A minibinder against a COG4315 family predicted lipoprotein

The target was a COG4315 family predicted lipoprotein from Aestuariimicrobium, possibly a single domain of it.

Target sequence: MSDTSLGSIVVDGTGMTLYMFTKDAPDTSACEGDCLVKWPPLLGKPKAGAGVDDSKLGSFTRKDGREQATYNGWPLYYWFNDKAKGDTTGQNVGSVWFVLDRDGNPIKK

Starting binder sequence: QSPTEHMAQRMAEANAVEVVERVKRGEDPRRAFEEADARVVRIVREVSSDRPTRELLALNRRYMWRLVQEAARELASQ

Here is the predicted structure of the unmutated complex.
């Protein structure tokens, strides 16, 4: 977790912001092809970090066979244009990309 | 590792998968890689062309080529 102007948000182990995609379903990714160029998935099984609810961590197998991490069932992604820890420049892009709070709910602001 | 290097690695891992699959099907690794890199550059530049983005693309290109070469070497060893 990392504190931001959006509140405390889910980040990866290096402090980089993670996003959910509103068109995804639980453990299912609708982001494929060109979408993944801008929104690289967090691949692999996640490890519990400080401040996250470990019981909400998960992963699923993408159609291409790779494992993608989830939080509260939401597949997790980066935004390529975030340049530093604490950046949230992907927030509300296309009105379908949002950061997550501690409980794994999208912060829609 | 810097945030730019970290992001470039995540992008390369995401974008190399299709290239590796093309190489496994017998396509030329250099051609498949160049086509994938050009696609990444086009898509990213629709959003930004600033200096940090150019640095990101350069690192992504380097890391993606490394992954493609590793896959080609593994295939040749079979």
């Amino acid at each position: 977790m990392s504190d931001t102007s959006l509140g405390s948000i889910v980040v990866d182990g290096t402090g980089m912001t993670l996003y959910m995609f509103t068109k995804d379903a639980p453990d299912t990714s609708a982001c494929e092809g060109d979408c993944l160029v801008k929104w690289p998935p967090l691949l692999g099984k996640p490890k519990a970090g400080a401040g996250v609810d470990d019981s909400k961590l998960g992963s699923f197998t993408r159609k291409d066979g790779r494992e993608q991490a989830t939080y509260n069932g939401w597949p997790l992604y980066y935004w390529f244009n975030d340049k530093a820890k604490g950046d949230t420049t992907g927030q509300n892009v296309g009105s379908v990309w949002f950061v997550l709070d501690r409980d794994g709910n999208p912060i829609k602001k | 590792q810097s945030p730019t290097e970290h992001m470039a690695q995540r992008m390369a891992e995401a974008n190399a998968v299709e290239v590796v699959e093309r190489v496994k099907r017998g396509e030329d690794p250099r051609r498949a890689f160049e086509e994938a890199d050009a696609r990444v550059v086009r898509i990213v530049r629709e959003v930004s062309s600033d200096r940090p983005t150019r640095e990101l693309l350069a690192l992504n290109r380097r890391y993606m080529w490394r992954l493609v070469q590793e896959a080609a070497r593994e295939l040749a060893s079979q």

All structures and binding effects described here were computed, and none were measured.

The first candidate made the edits P3I/M7A in helix 1 of the starting binder, which served as the current lead. P3 had rested on the target's A84, and M7 had lain against the target's aromatic run of Y78, W79 and F80. Given P3I/M7A, the model expected diminished binding. I3 reached the target's M16 as well as A84, but A7 made no lasting contact, and the binder's H6 lost its hold on the target's D12, T14 and Y78. Taking a long nonpolar side chain off the aromatic rings was a plausible cause, although the two edits were not tested apart.

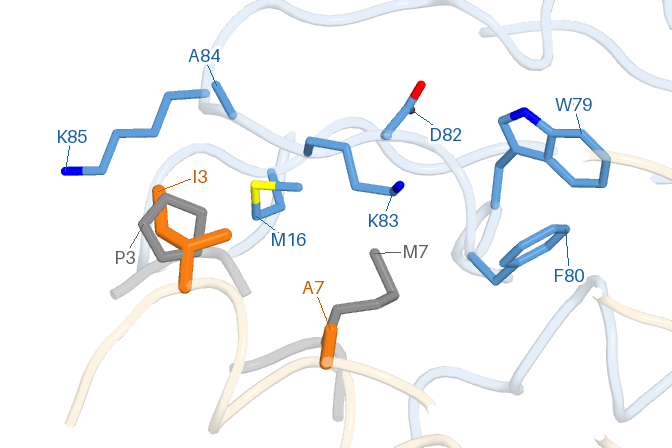
P3I/M7A near the target's M16, W79, F80 and A84, with old side chains in gray, new ones in orange and target residues in blue. These views use one predicted model apiece and draw its polar contacts as dashes; only those that persist from model to model count as bonds in the text.

The next candidate was R10T/V40T. R10, in helix 1, had leaned on the target's Y78, and V40, in helix 2, on the target's V37. In the complex, this variant was predicted to reduce affinity. Both threonines kept those partners, while the binder's A14 slipped off the target's P40. Threonine offers a ring less surface than arginine does, and it puts a hydroxyl where valine has a methyl, so either edit could have made for poorer packing.

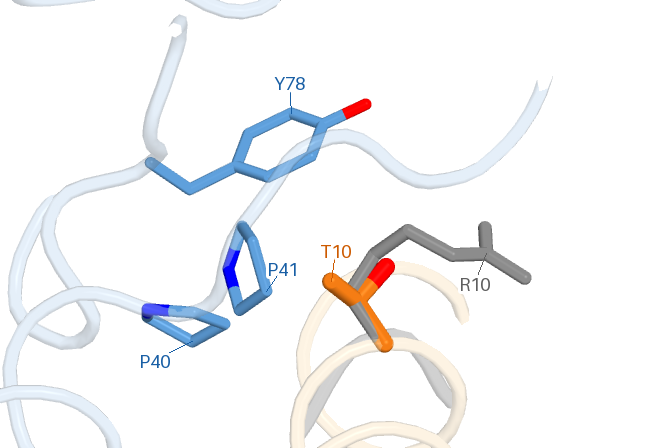
R10T beside the target's P40, P41 and Y78.

M7W/P52Q changed the methionine on the target's Y78, W79 and F80 together with a helix 3 proline that touched the target's K83. Under these edits, the modelled interface became much weaker. W7 kept the aromatic partners, added the target's P40 and hydrogen-bonded to the backbone of F80, while Q52 only grazed K83. The binder's M11, however, lost both P40 and F80. The rigid indole may have crowded out its neighbor, though a contribution from P52Q could not be excluded.

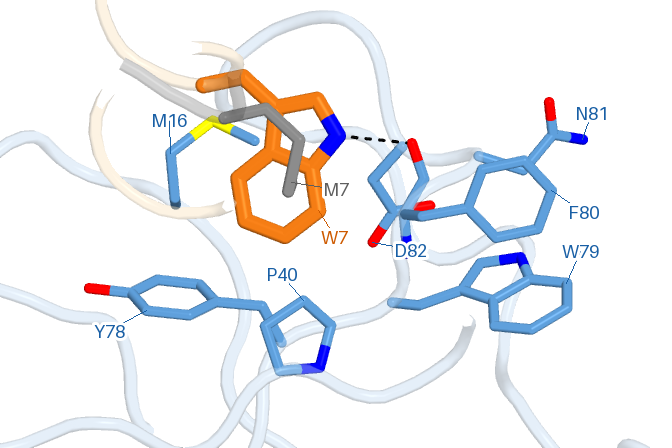
M7W among the target's P40, Y78, W79 and F80.

E18D shortened an acidic residue in helix 1 that had no persistent contact with the target. In this binder, the edit did not appreciably alter predicted binding. D18 also stayed clear of the target, and keeping the same charge at an unengaged position probably left little to gain or lose.

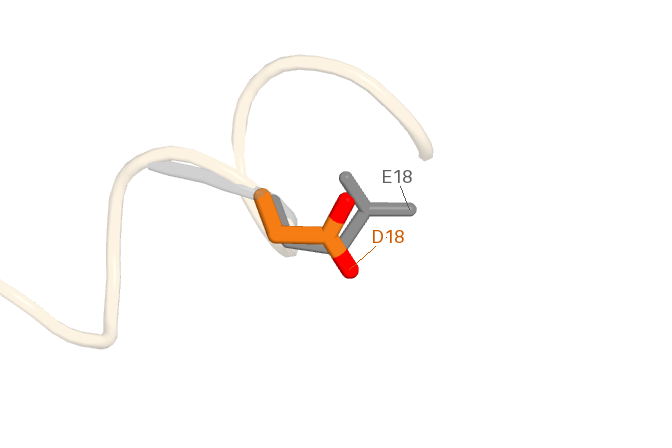
E18D, with no target residue close enough to be drawn.

V47M replaced a helix 2 valine that sat against the target's W79 and F80. Given this edit, binding was expected to diminish. M47 touched the same residues, so the contacts did not explain the result. One possibility was that compact valine already filled the space, and that a flexible methionine had to be held still without gaining a partner.

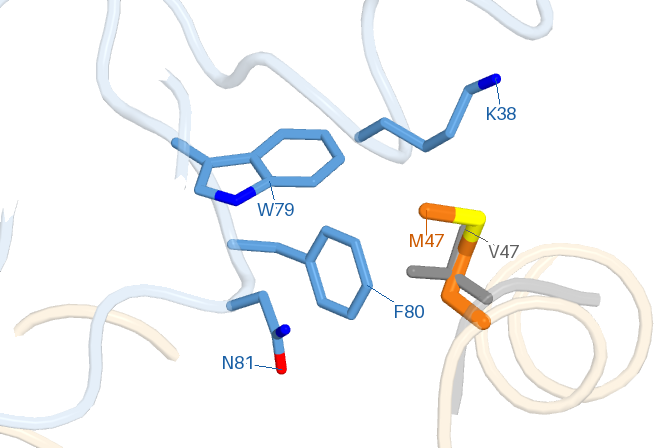
V47M beside the target's K38, W79, F80 and N81.

P3S/L56E altered the proline on the target's A84 and a helix 3 leucine that lay on the target's F80. The pair was computed to lower affinity by a large margin. S3 merely brushed the target's M16, K83, A84 and K85, and E56 left F80 for a salt bridge with K83. The binder's P52 and T53 both lost K83, while its V47 picked up the target's K38. An exposed salt bridge was probably poor payment for nonpolar cover on F80, but the looser contact at position 3 may also have mattered.

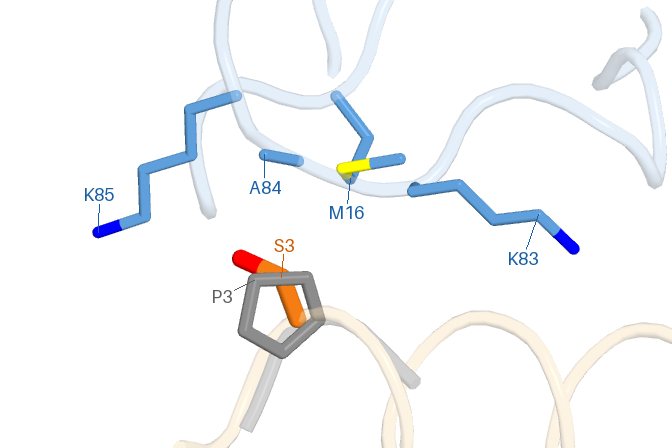
P3S near the target's M16, K83, A84 and K85.

E13D shortened a helix 1 residue that was joined to the target's R66 by a backbone hydrogen bond. Under E13D, the predicted interface became neither stronger nor weaker. D13 kept the bond, as might be expected of an interaction that did not rely on the length of the binder's side chain.

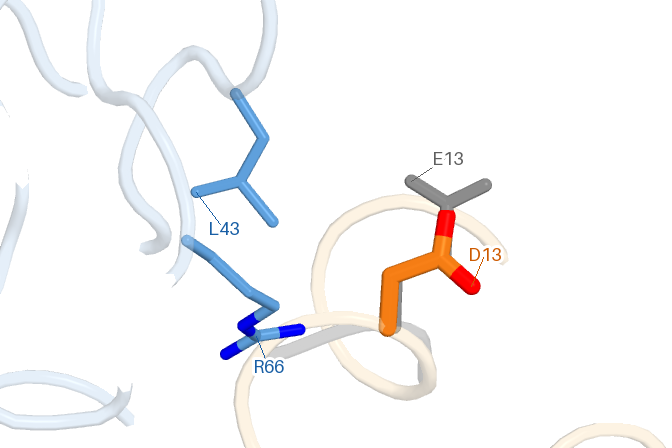
E13D near the target's L43 and R66.

P52A removed the helix 3 proline ring that touched the target's K83. In the modelled complex, this left binding about where it had been. A52 still met K83, which suggested that the ring itself was not needed for the contact.

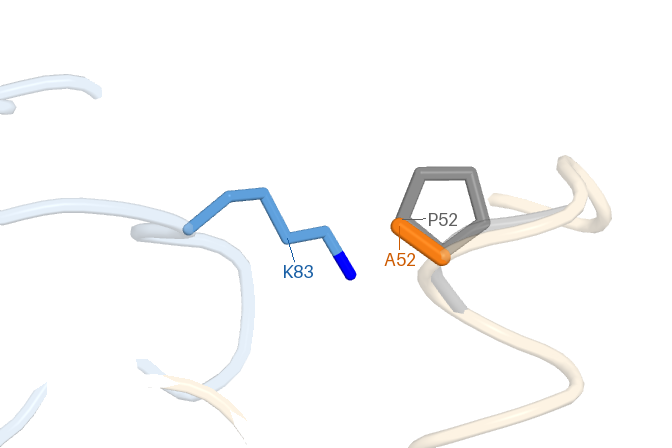
P52A beside the target's K83.

V44F put an aromatic ring in place of a helix 2 valine that rested on the target's F80. Given V44F, the model expected greatly diminished binding. F44 touched the target's V37 and K38 as well as F80, and the binder's H6 gained a hydrogen bond to the target's T14. On the other hand, the binder's R39 no longer packed against the target's D34, and its V47 came away from W79. The ring was probably too large for the space and shifted helix 2 from its seat.

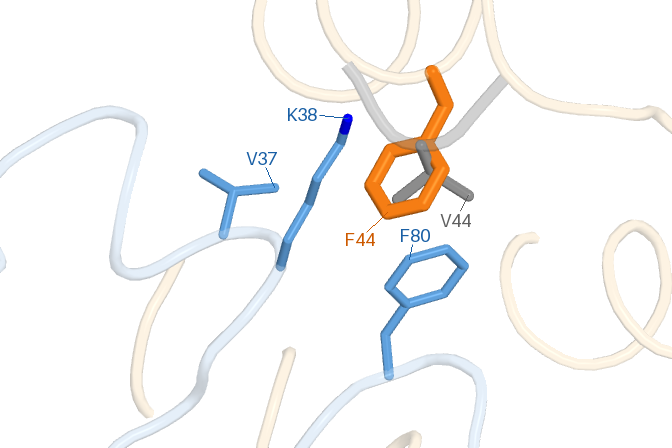
V44F among the target's V37, K38 and F80.

N15Q lengthened a helix 1 amide that lay against the target's V37. The variant was predicted to be roughly neutral for affinity. Q15 stayed on V37 and added a hydrogen bond to the backbone of the target's L36. Such a bond replaces one with water, which may be why it brought no clear benefit.

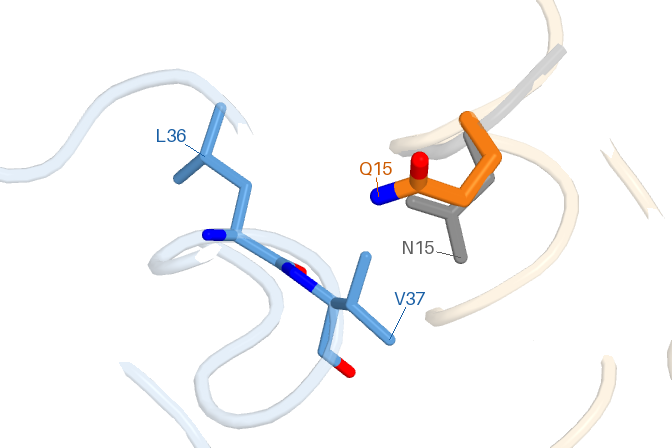
N15Q beside the target's L36 and V37.

V44K returned to the valine on the target's F80, this time with a long, charged side chain. Under V44K, the computed interface became weaker. K44 kept F80 and hydrogen-bonded to the target's N81. The binder's I43 gained F80, its V47 gained N81, and its D50 formed a salt bridge with the target's K83. In exchange, the binder's A14 lost its backbone hydrogen bond to R66, V47 lost W79, and P52 lost K83. Both larger residues tried at position 44 had pulled V47 off W79, which pointed to a tight site suited to a small nonpolar side chain.

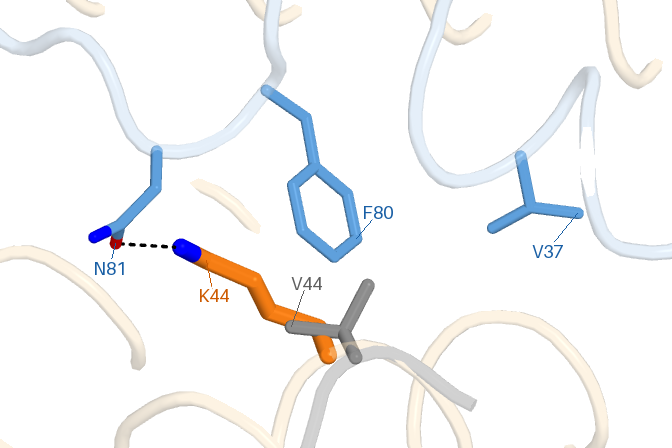
V44K near the target's V37, F80 and N81.

A36K placed a lysine in helix 2, where the alanine had made no regular contact with the target. In this binder, A36K boosted predicted binding, and the candidate became the current lead. K36 only skimmed the target's D34 and V37, and the binder's R39 gave up its hydrogen bond to the backbone of the target's G33. These contacts alone did not account for the gain, but extra positive charge near the acidic D34 could have helped without a fixed pairing.

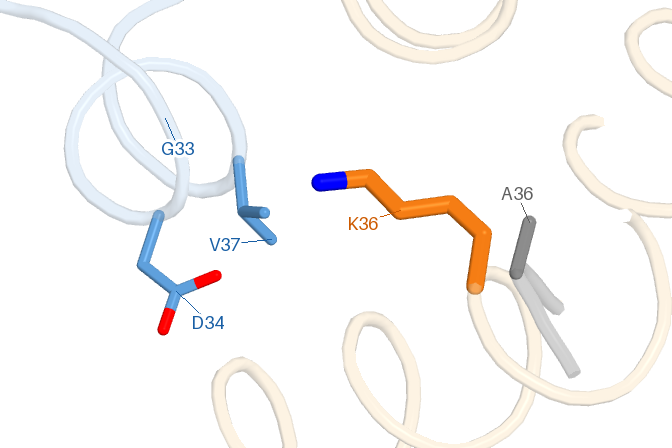
A36K near the target's G33, D34 and V37.

T4I/H6F, built on the A36K lead, changed two polar residues in helix 1. T4 had not engaged the target, whereas H6 had hydrogen-bonded to the target's D12 and touched T14, M16 and Y78. Given T4I/H6F, the model expected improved binding, and both edits were carried forward. I4 made only glancing contact with the target's K83, and F6 lay on M16 and Y78, without the links to D12 and T14. Farther along, the binder's N15 gained a hydrogen bond to the backbone of the target's L36, and K36 formed a salt bridge with the target's D34, although the binder's E18 also came near that like charge. Phenylalanine plausibly suited the methionine and tyrosine surface better than histidine had, but the gain could be credited only to the pair.

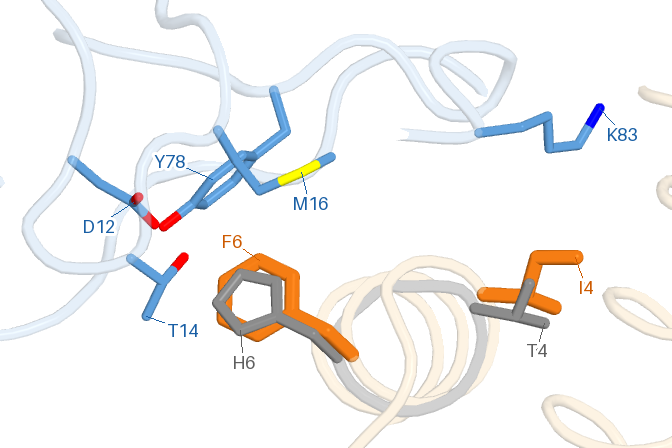
T4I/H6F near the target's D12, T14, M16, Y78 and K83.

P52D put an acid in place of the proline next to the target's K83. This variant was predicted to be about neutral for affinity relative to the current lead. D52 lay against K83 without forming a salt bridge, despite the opposite charges. Taken with P52A, this suggested a tolerant position that contributed little.

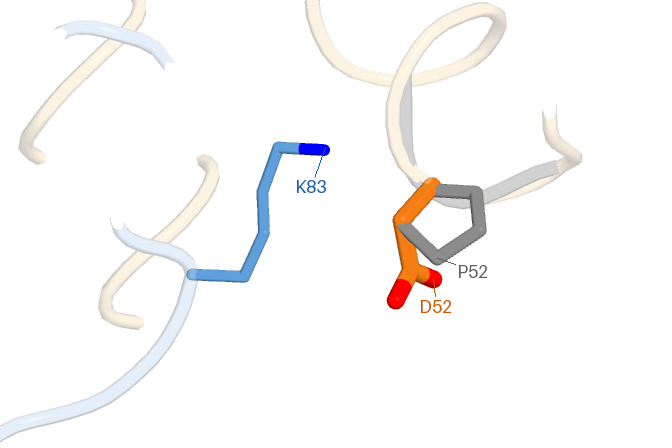
P52D beside the target's K83.

K36R/R39L changed two helix 2 residues that each formed a salt bridge with the target's D34. Under these edits, the modelled interface became far weaker. R36 hydrogen-bonded to the backbone of the target's G33 instead, and L39 simply rested against D34. The binder's N15 lost its bond to the target's L36, and its E18 moved away from D34. Leaving the aspartate without a charged partner and against a leucine was the likely cost, though the share of each edit was unknown.

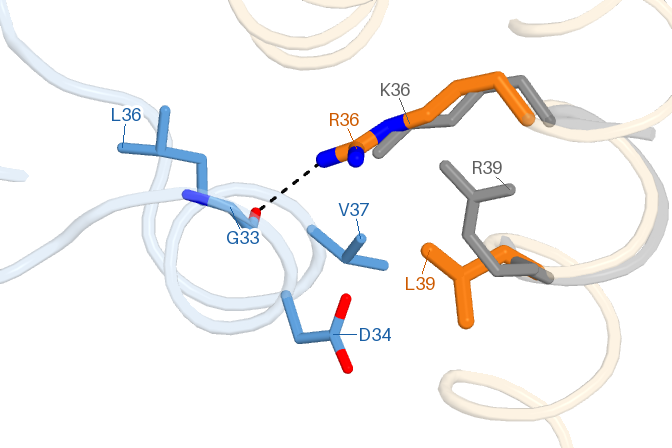
K36R/R39L near the target's G33, D34, L36 and V37.

V17Q replaced a helix 1 valine that touched the target's R66. In this binder, the edit boosted computed binding, and it joined A36K and T4I/H6F in the current lead. Q17 also lay against R66 and made no new hydrogen bond, so the contacts left the gain unexplained. Glutamine generally suits a helix better than valine does, and its polar end may have been a better neighbor for arginine.

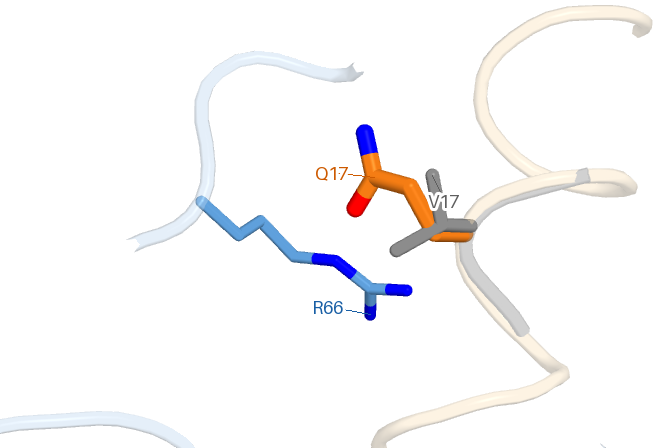
V17Q beside the target's R66.

N15W replaced the asparagine that touched the target's V37 and, in the current lead, hydrogen-bonded to the backbone of L36. Given N15W, binding was expected to fall sharply. W15 kept V37 but lost the hydrogen bond, while the binder's R39 regained packing against the target's D34. Since glutamine had been tolerated here, the site seemed to accept a slim amide and to have little room for a bulky ring.

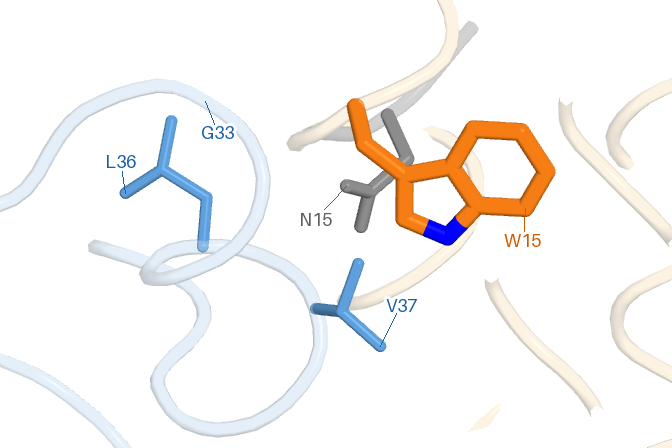
N15W near the target's G33, L36 and V37.

The best design overall was T4I/H6F/V17Q/A36K. It was predicted to bind far better than the starting design, and its interface was modelled with confidence.

Final binder sequence: QSPIEFMAQRMAEANAQEVVERVKRGEDPRRAFEEKDARVVRIVREVSSDRPTRELLALNRRYMWRLVQEAARELASQ

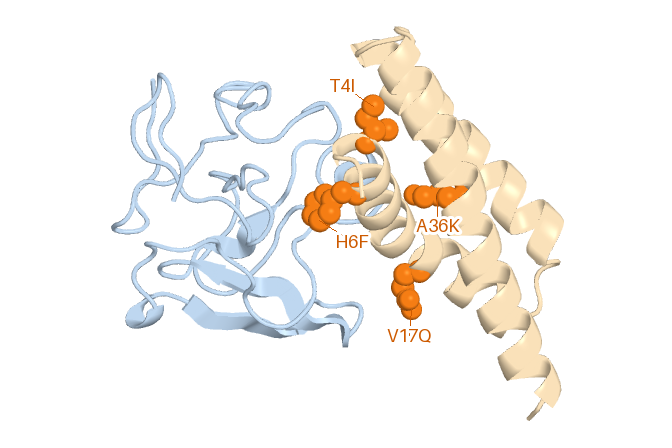
The whole final complex, with the target in pale blue, the binder in pale orange and the side chains that differ from the start as orange spheres.

Overall, the predictions favored close nonpolar cover of the target's Y78, W79 and F80, supplied by the binder's M7, M11, V44, V47 and L56 and by the long side chain of R10. The binder's F6, introduced together with I4, extended that cover to the target's M16. Beside this patch, the binder's A14 sat on the target's P40 and P41, and its V40 and I43 on V37. Valine was preferred to the larger residues tried at 44 and 47. Candidates that shrank or enlarged M7, put threonines at 10 and 40, or made L56 acidic were all predicted to bind less well, though each of those edits came with a second one.

Around the nonpolar center, the predictions favored positive charge facing the target's D34, from K36 and R39, a modest amide at 15 next to the backbone of the target's L36, and glutamine at 17 beside R66. Binder positions 13 and 18 tolerated a shorter acid, and 52 accepted alanine or aspartate. The changes they argued against were bulky rings at 15 or 44, stripping D34 of its charged partners, and gaining new contacts at the expense of the existing packing on W79 and F80.